# Mutating a nanobody against a GIY-YIG nuclease family protein

Our target was a GIY-YIG nuclease family protein: MQKAGFVYIMTTITNSVLYVGVTSTLSQRVWQHRTKYYPNCFTAKYNCVKLVYYYRFDTIAEAIAGEKRLKSRSRAFKIVLIKKRNPDWKDLWEEINE

Our binder began as this nanobody: QVQLVESGGGLVQPGGSLRLSCAASGFTFSNTVMTWVRQAPGKGPEWIATINIGGETAYDDSTKGRFTISRDNAKNTLYLQMTSLKPEDTALYYCAKLEPSGGPRSLLSKAYRGPGTQVTVSS

Modelled complex:
Amino acid sequence: MQKAGFVYIMTTITNSVLYVGVTSTLSQRVWQHRTKYYPNCFTAKYNCVKLVYYYRFDTIAEAIAGEKRLKSRSRAFKIVLIKKRNPDWKDLWEEINE
Amino acid sequence: QVQLVESGGGLVQPGGSLRLSCAASGFTFSNTVMTWVRQAPGKGPEWIATINIGGETAYDDSTKGRFTISRDNAKNTLYLQMTSLKPEDTALYYCAKLEPSGGPRSLLSKAYRGPGTQVTVSS
Repeated sequence: MQKAGFVYIMTTITNSVLYVGVTSTLSQRVWQHRTKYYPNCFTAKYNCVKLVYYYRFDTIAEAIAGEKRLKSRSRAFKIVLIKKRNPDWKDLWEEINE
Repeated sequence: QVQLVESGGGLVQPGGSLRLSCAASGFTFSNTVMTWVRQAPGKGPEWIATINIGGETAYDDSTKGRFTISRDNAKNTLYLQMTSLKPEDTALYYCAKLEPSGGPRSLLSKAYRGPGTQVTVSS
């Protein structure tokens, strides 16, 4: 069985900086961002601790391809994508946190 | 058996300082990413600071500049130096170990955190 994958977007509390990532373990990876487990990574340095978007793909390979496509898109495109499901820019952490 | 024991809490006036300690045993402290978390009554846990095995640190914005996390690997002890304390800093403070494959359950599990030490900031 192929493992599901997720493309996700982290942002700052003020929604000023966007980070696009991909993972097979969404809650664990977002937890690492929120606790700044890797202090020198982009999200730790720019304080991107709020999860504002995620999308589940049937396979991690599809998620990796999706992440590459999303990373190549403009900030405006990413904002439209976020607002479709999350118009209020709510932190989705509780939604995915078991 | 993993054991984490916090100390150094107490009652302080606004603007005061405290140094919290966390004595660790039952695991290889020097090879473990460590964190401080606090929880006020009626609120969920709030992450404060993380220190990795190389001594690099990161802080939540609300305490950055006022709190300093540090570790002494020879003594298996984690520290939190708190200054310019405010009433909103009142909480139970506990140290926790972070695992590379861990998730949010590490802050909920007593196998990964201590019982905490109370800090009360009141005029």

Let's look at the site. It centred on the target's helical Trp31, Gln32 and Thr35 and the following loop, Lys36 to Pro39. The nanobody's CDR2 loop and framework Trp47 lay around Thr35, Lys36 and Pro39, CDR1 met Tyr37, and CDR3 reached from Tyr37 across Trp31 to Trp93 and Asn97. Numbering is sequential along each chain, without an antibody scheme.

All structures and binding effects here came from prediction, and none was measured. Each variant was built on, and compared with, the best design so far, the incumbent.

## 1. Glutamate 56 to glutamine

Changing the binder's glutamate 56 to glutamine scored below the starting design. In CDR2, Glu56 had rested against target Pro39 and hydrogen-bonded to Asn40. Glutamine kept the size and removed the charge, but the variant could not be placed reliably, leaving the cause unclear.

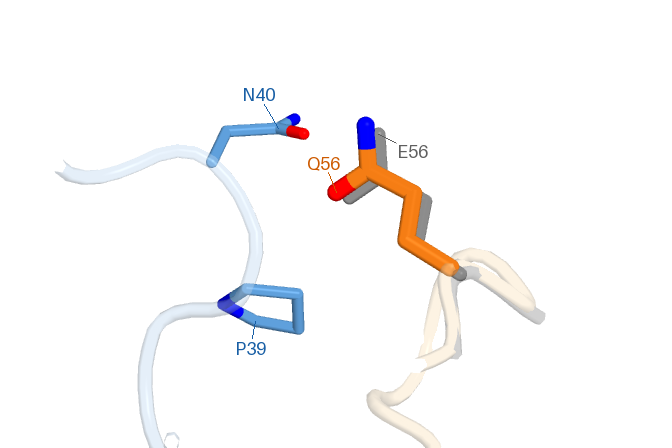
Glutamate 56 to glutamine, with the old side chain gray, the new one orange, and target Pro39 and Asn40 blue. Each close-up shows one of several predicted models, with close polar atoms joined by dashes; the description keeps to bonds found in a majority of the models.

## 2. Proline 104 to tyrosine

The modelled interface deteriorated when CDR3 proline 104 became tyrosine. Proline had nestled against target Trp31, Trp93 and Asn97, and no dependable pose emerged without it. Its compact ring may have suited the tryptophans better than a large aromatic group.

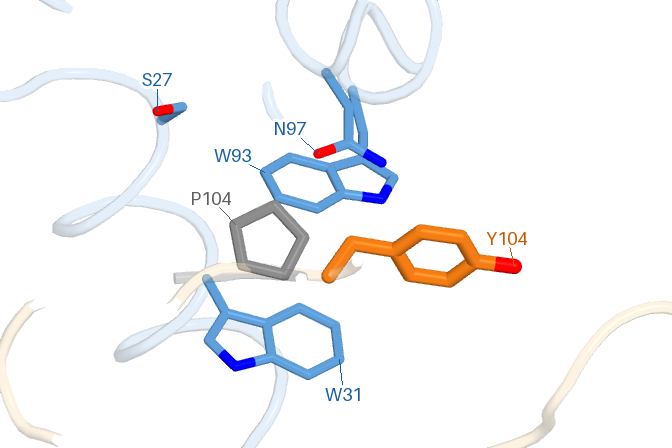
Proline 104 to tyrosine, beside target Trp31, Trp93 and Asn97.

## 3. Valine 33 to isoleucine, serine 106 to leucine

Together, valine 33 to isoleucine and serine 106 to leucine were predicted to be harmful. Val33 in CDR1 had leaned on target Tyr37, while Ser106 in CDR3 only grazed Trp31. Both mutations added hydrophobic bulk, but with the pose uncertain and neither tested alone, we cannot assign blame.

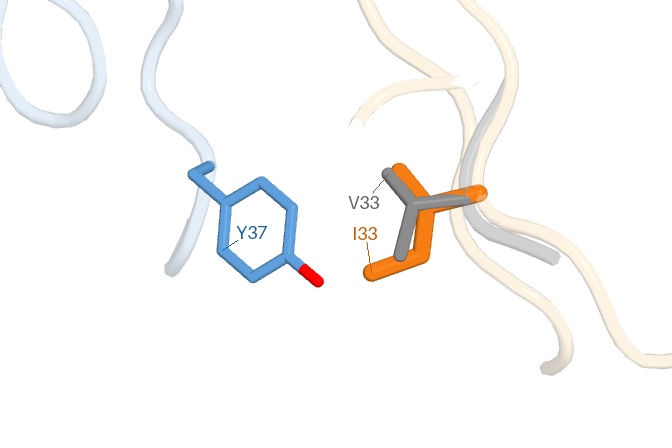
Valine 33 to isoleucine, beside target Tyr37.

## 4. Glycine 102 to asparagine

Mutating glycine 102 to asparagine scored about level with the incumbent, which stayed. Either residue at this CDR3 position merely brushed target Gln28 and Trp31. Elsewhere, binder Leu98 gained packing on Trp31 while binder Asn52 and Glu56 lost theirs on Pro39, perhaps an even trade.

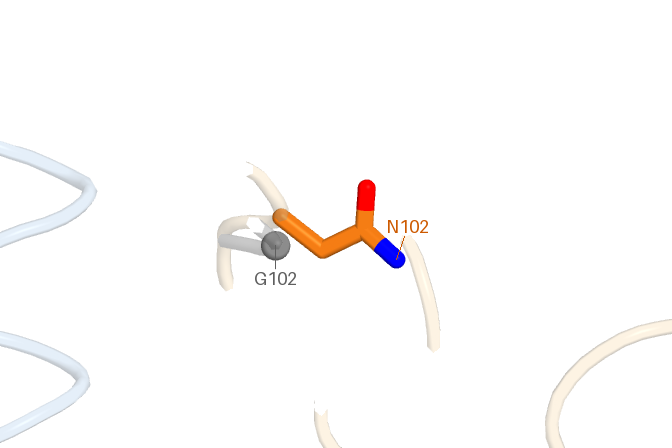
Glycine 102 to asparagine, with no target residue near enough to draw.

## 5. Glycine 102 to asparagine, serine 106 to glutamate

Pairing glycine 102 to asparagine with serine 106 to glutamate improved the modelled interface, and both were carried forward. The pose shifted. Asn102 hydrogen-bonded through its backbone to target Trp31, while Glu106 held no lasting contact. Binder Trp47 and Thr50 gave up hydrogen bonds to the target's Thr35 backbone but gained packing on Trp31 and Thr35 respectively, and binder Asn52 bonded to the Lys36 backbone.

Since Asn102 alone had been neutral, Glu106 apparently made the difference in its company, perhaps by influencing the shape of CDR3.

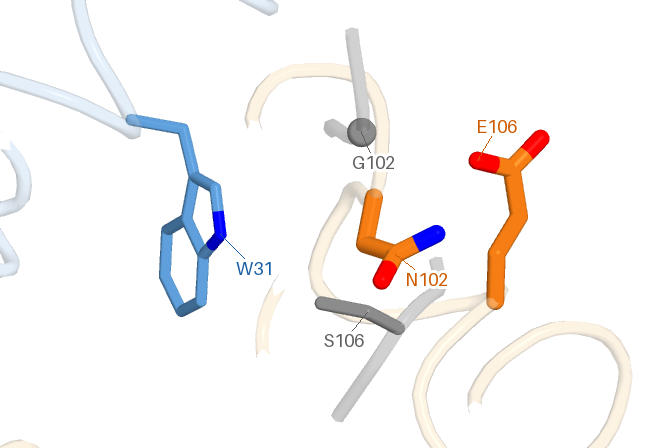
Glycine 102 to asparagine and serine 106 to glutamate, with target Trp31.

## 6. Proline 104 to glutamine

Proline 104 to glutamine scored far below the new incumbent. The proline had lain against target Trp31 and Trp93, and the variant found no convincing placement. With aromatic and flexible polar replacements both losing, proline's shape or backbone restraint probably mattered.

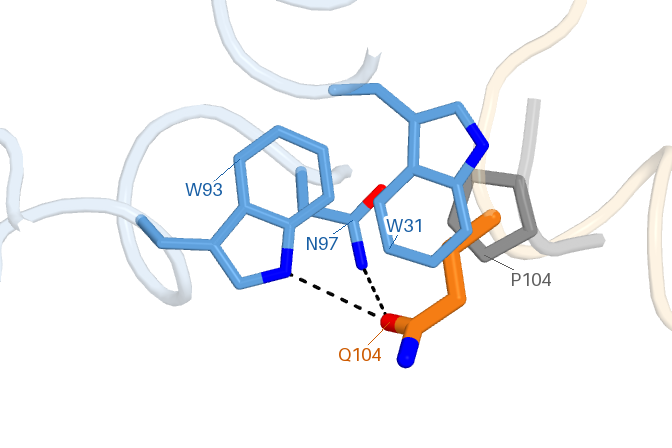
Proline 104 to glutamine, near target Trp31, Trp93 and Asn97.

## 7. Alanine 58 to tryptophan

With alanine 58 changed to tryptophan, the modelled interface deteriorated sharply. This CDR2 alanine had sat against target Thr35 and Lys36. The new pose was unresolved, but a space suited to a methyl group plausibly could not take an indole ring.

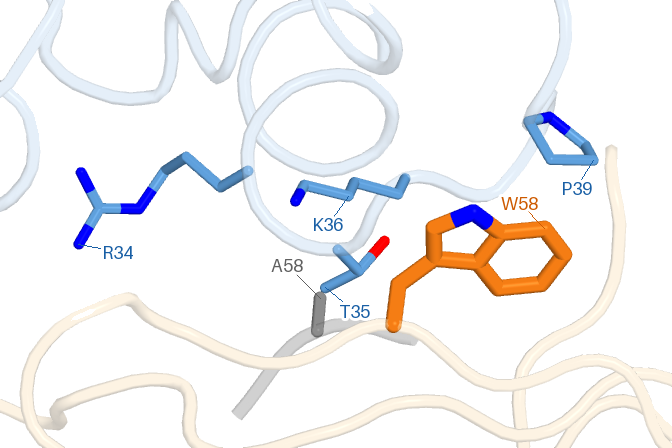
Alanine 58 to tryptophan, near target Thr35, Lys36 and Pro39.

## 8. Leucine 98 to tryptophan

Turning CDR3 leucine 98 to tryptophan was predicted to be very harmful. Leucine had packed against target Tyr37 and hydrogen-bonded to it through its own backbone. No trustworthy pose remained, possibly because the broad, rigid ring did not fit.

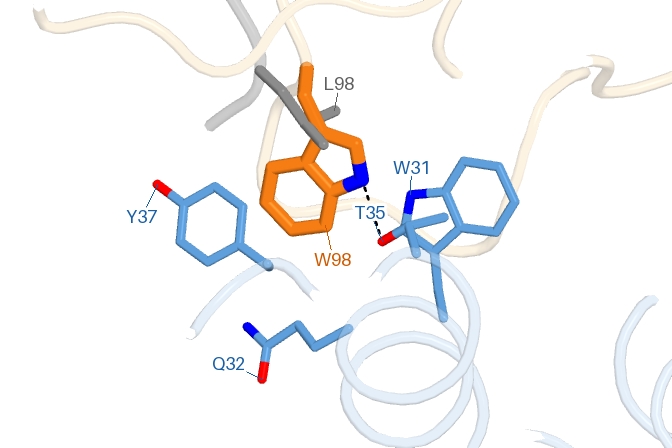
Leucine 98 to tryptophan, among target Trp31, Gln32, Thr35 and Tyr37.

## 9. Glutamate 56 to glutamine

Glutamate 56 to glutamine came up again, scored above the incumbent and was kept. Glu56 had bonded to the target's Asn40 backbone. Gln56 instead packed against Pro39 and Ala44 and bonded to the Ala44 backbone, although binder Arg105 lost a hydrogen bond to target Asn97.

Unlike charged glutamate, an amide can donate a hydrogen bond to a backbone carbonyl. Yet recall that this mutation lost in variant 1. The intervening shift in pose may have brought Ala44 within reach.

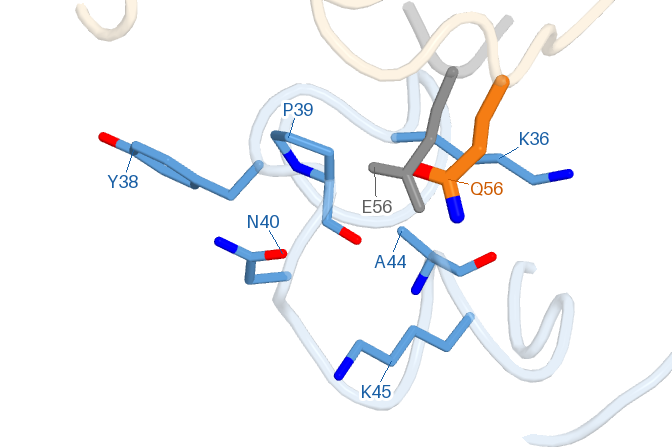
Glutamate 56 to glutamine, near target Pro39, Asn40 and Ala44.

## 10. Glutamine 56 to tyrosine, glutamate 106 to serine

The variant combining glutamine 56 to tyrosine with glutamate 106 to serine scored far below the incumbent. Tyr56 lay against target Pro39 and Lys45 but lost the packing and hydrogen bond at Ala44. Neither residue at binder position 106 engaged the target consistently. Losing Ala44 is a tempting explanation, but variant 5 suggested that position 106 could matter indirectly.

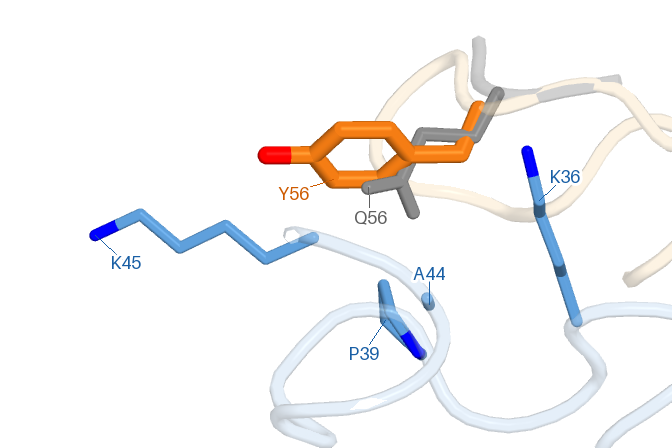
Glutamine 56 to tyrosine, near target Pro39, Ala44 and Lys45.

## 11. Glutamate 99 to proline

In CDR3, glutamate 99 to proline was predicted to be harmful. Both residues only skimmed target Tyr37, and the backbone of binder Ser101 even gained a hydrogen bond to target Gln28. The contacts did not explain this result.

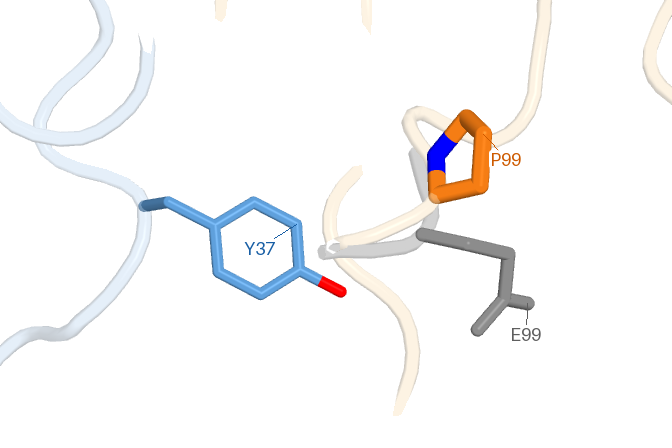
Glutamate 99 to proline, beside target Tyr37.

## 12. Leucine 98 to methionine

The modelled interface improved on changing leucine 98 to methionine, giving a new incumbent. Met98 preserved the packing on target Thr35 and Tyr37 and the backbone bond to Tyr37. It also reached Trp31, against which binder Leu107 stopped packing. A slender, flexible chain could presumably extend where leucine fell short and tryptophan was too bulky.

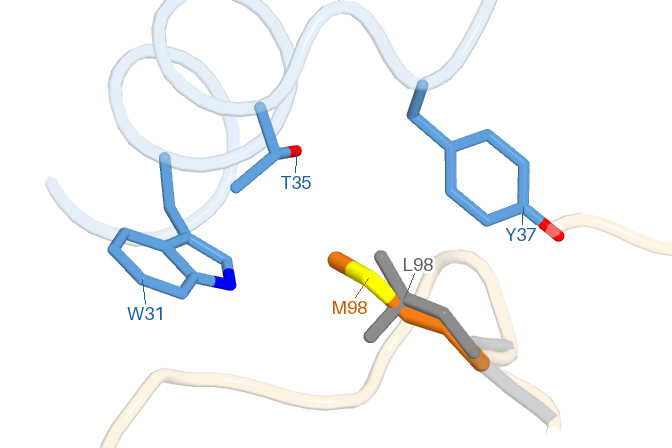
Leucine 98 to methionine, among target Trp31, Thr35 and Tyr37.

## 13. Asparagine 52 to serine, proline 100 to serine

Asparagine 52 to serine, together with proline 100 to serine, scored far below the incumbent. Asn52 in CDR2 had bonded to the target's Lys36 backbone and rested on Pro39. Pro100 in CDR3 had packed against Tyr37, its backbone bonding to Gln32. The variant's placement was uncertain, and either mutation could have been responsible.

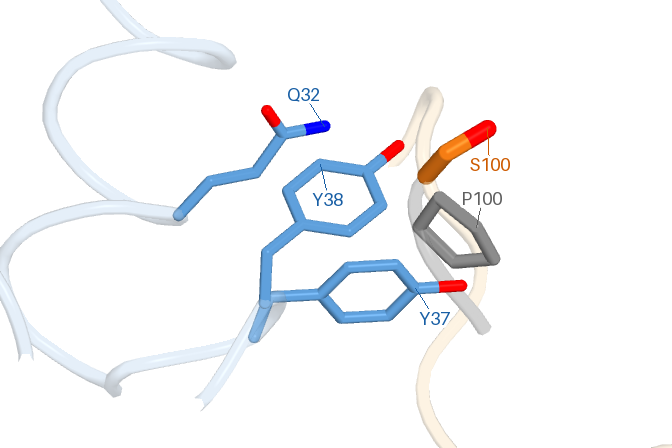
Proline 100 to serine, near target Gln32, Tyr37 and Tyr38.

## 14. Alanine 58 to glutamine

Changing alanine 58 to glutamine was predicted to be strongly harmful. Gln58 still met target Thr35 and Lys36, but the backbones of binder Thr57 and Asn102 lost their hydrogen bonds to Lys36 and Trp31 respectively. The longer side chain may have nudged the partners apart.

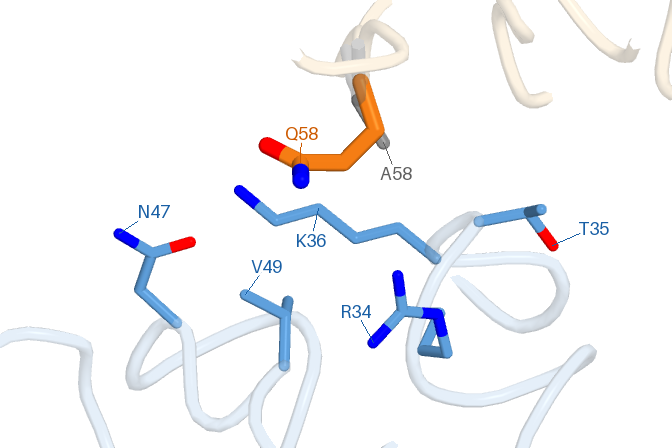
Alanine 58 to glutamine, near target Arg34, Thr35 and Lys36.

## 15. Alanine 58 to proline

The modelled interface deteriorated greatly when alanine 58 became proline. Packing against target Thr35 and Lys36 survived, and binder Gln56 gained contact with Lys36, but the backbone bond from binder Thr57 vanished again. Even this small ring perhaps disturbed the neighbouring backbone.

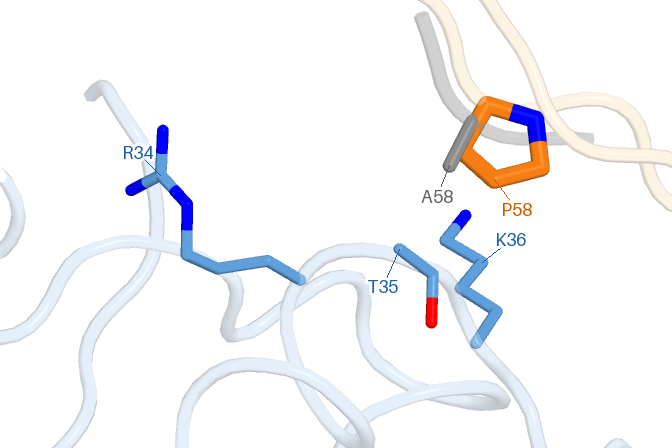
Alanine 58 to proline, beside target Arg34, Thr35 and Lys36.

## 16. Methionine 98 to valine

Shortening methionine 98 to valine scored far below the incumbent. Valine held on to target Tyr37 but no longer reached Trp31 or Thr35, and binder Asn102 lost its backbone bond to Trp31. Being hydrophobic was apparently not enough without length.

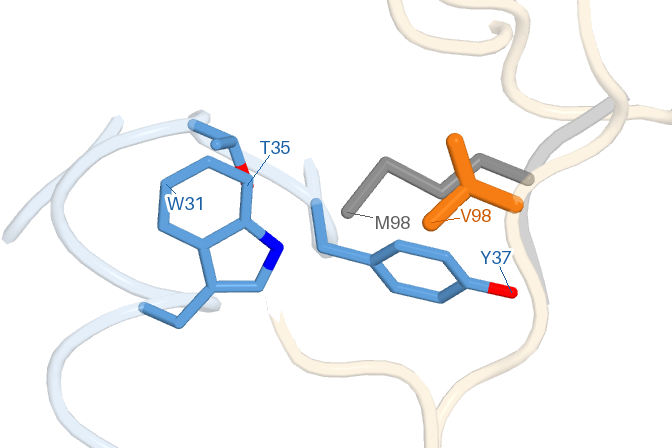
Methionine 98 to valine, among target Trp31, Thr35 and Tyr37.

## 17. Asparagine 52 to leucine

Asparagine 52 to leucine was predicted to be highly harmful, and no reliable pose was found. Although similar in size, leucine's side chain could not replace the amide's hydrogen bond to the target's Lys36 backbone, a likely reason for the loss.

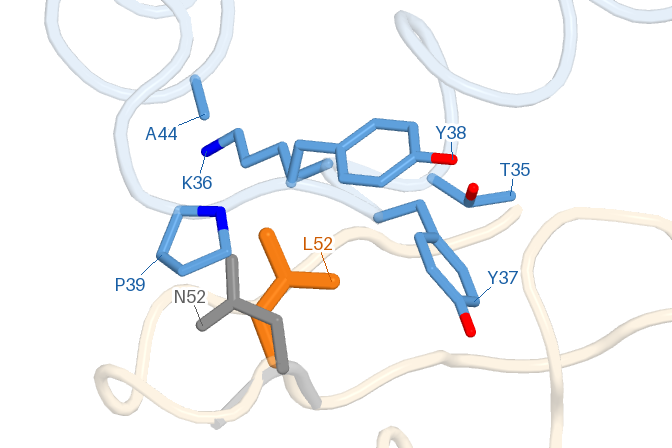
Asparagine 52 to leucine, laid onto the earlier design's pose, near target Lys36, Tyr37 and Pro39.

## 18. Proline 100 to phenylalanine, arginine 105 to tyrosine

With proline 100 to phenylalanine and arginine 105 to tyrosine, the modelled interface deteriorated severely. Pro100 had engaged target Gln32 and Tyr37, and Arg105 had bonded to the Asn97 backbone. The aromatic rings may have disrupted CDR3, but the pose was undetermined and their effects could not be separated.

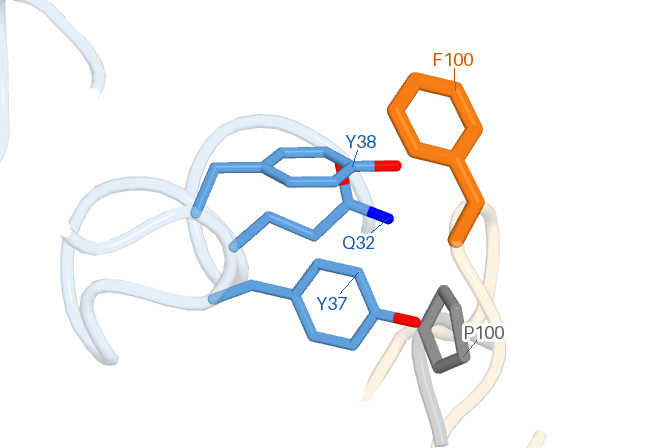
Proline 100 to phenylalanine, near target Gln32, Tyr37 and Tyr38.

## What this target wanted from a binder

The best design overall was variant 12: QVQLVESGGGLVQPGGSLRLSCAASGFTFSNTVMTWVRQAPGKGPEWIATINIGGQTAYDDSTKGRFTISRDNAKNTLYLQMTSLKPEDTALYYCAKMEPSNGPRELLSKAYRGPGTQVTVSS

It carried Gln56, Met98, Asn102 and Glu106 and scored far above the start, with moderate confidence in its predicted interface.

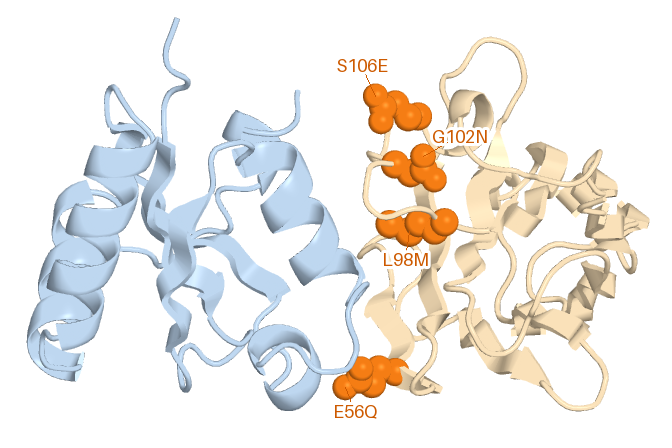
The whole final complex, with the target pale blue, the binder pale orange and side chains differing from the start as orange spheres.

So what should we take away? Against target Trp31, Thr35 and Tyr37, the predictions favored a long, flexible hydrophobic residue at binder position 98, alongside packing from Val33, Trp47, Thr50 and Pro100. Against the target's Trp31 and Trp93, they favored proline at 104. In CDR2, they preferred amides at 52 and 56, able to hydrogen-bond to the target backbone at Lys36 and Ala44, and a small alanine at 58. They also favored Asn102 with Glu106, and Gln56 helped only once that pair was present.

The predictions argued against anything larger than alanine at 58, a short branched or bulky aromatic residue at 98, leucine at 52, proline at 99, and replacing Pro104. Keeping Pro100 also looked prudent, though it was never mutated alone.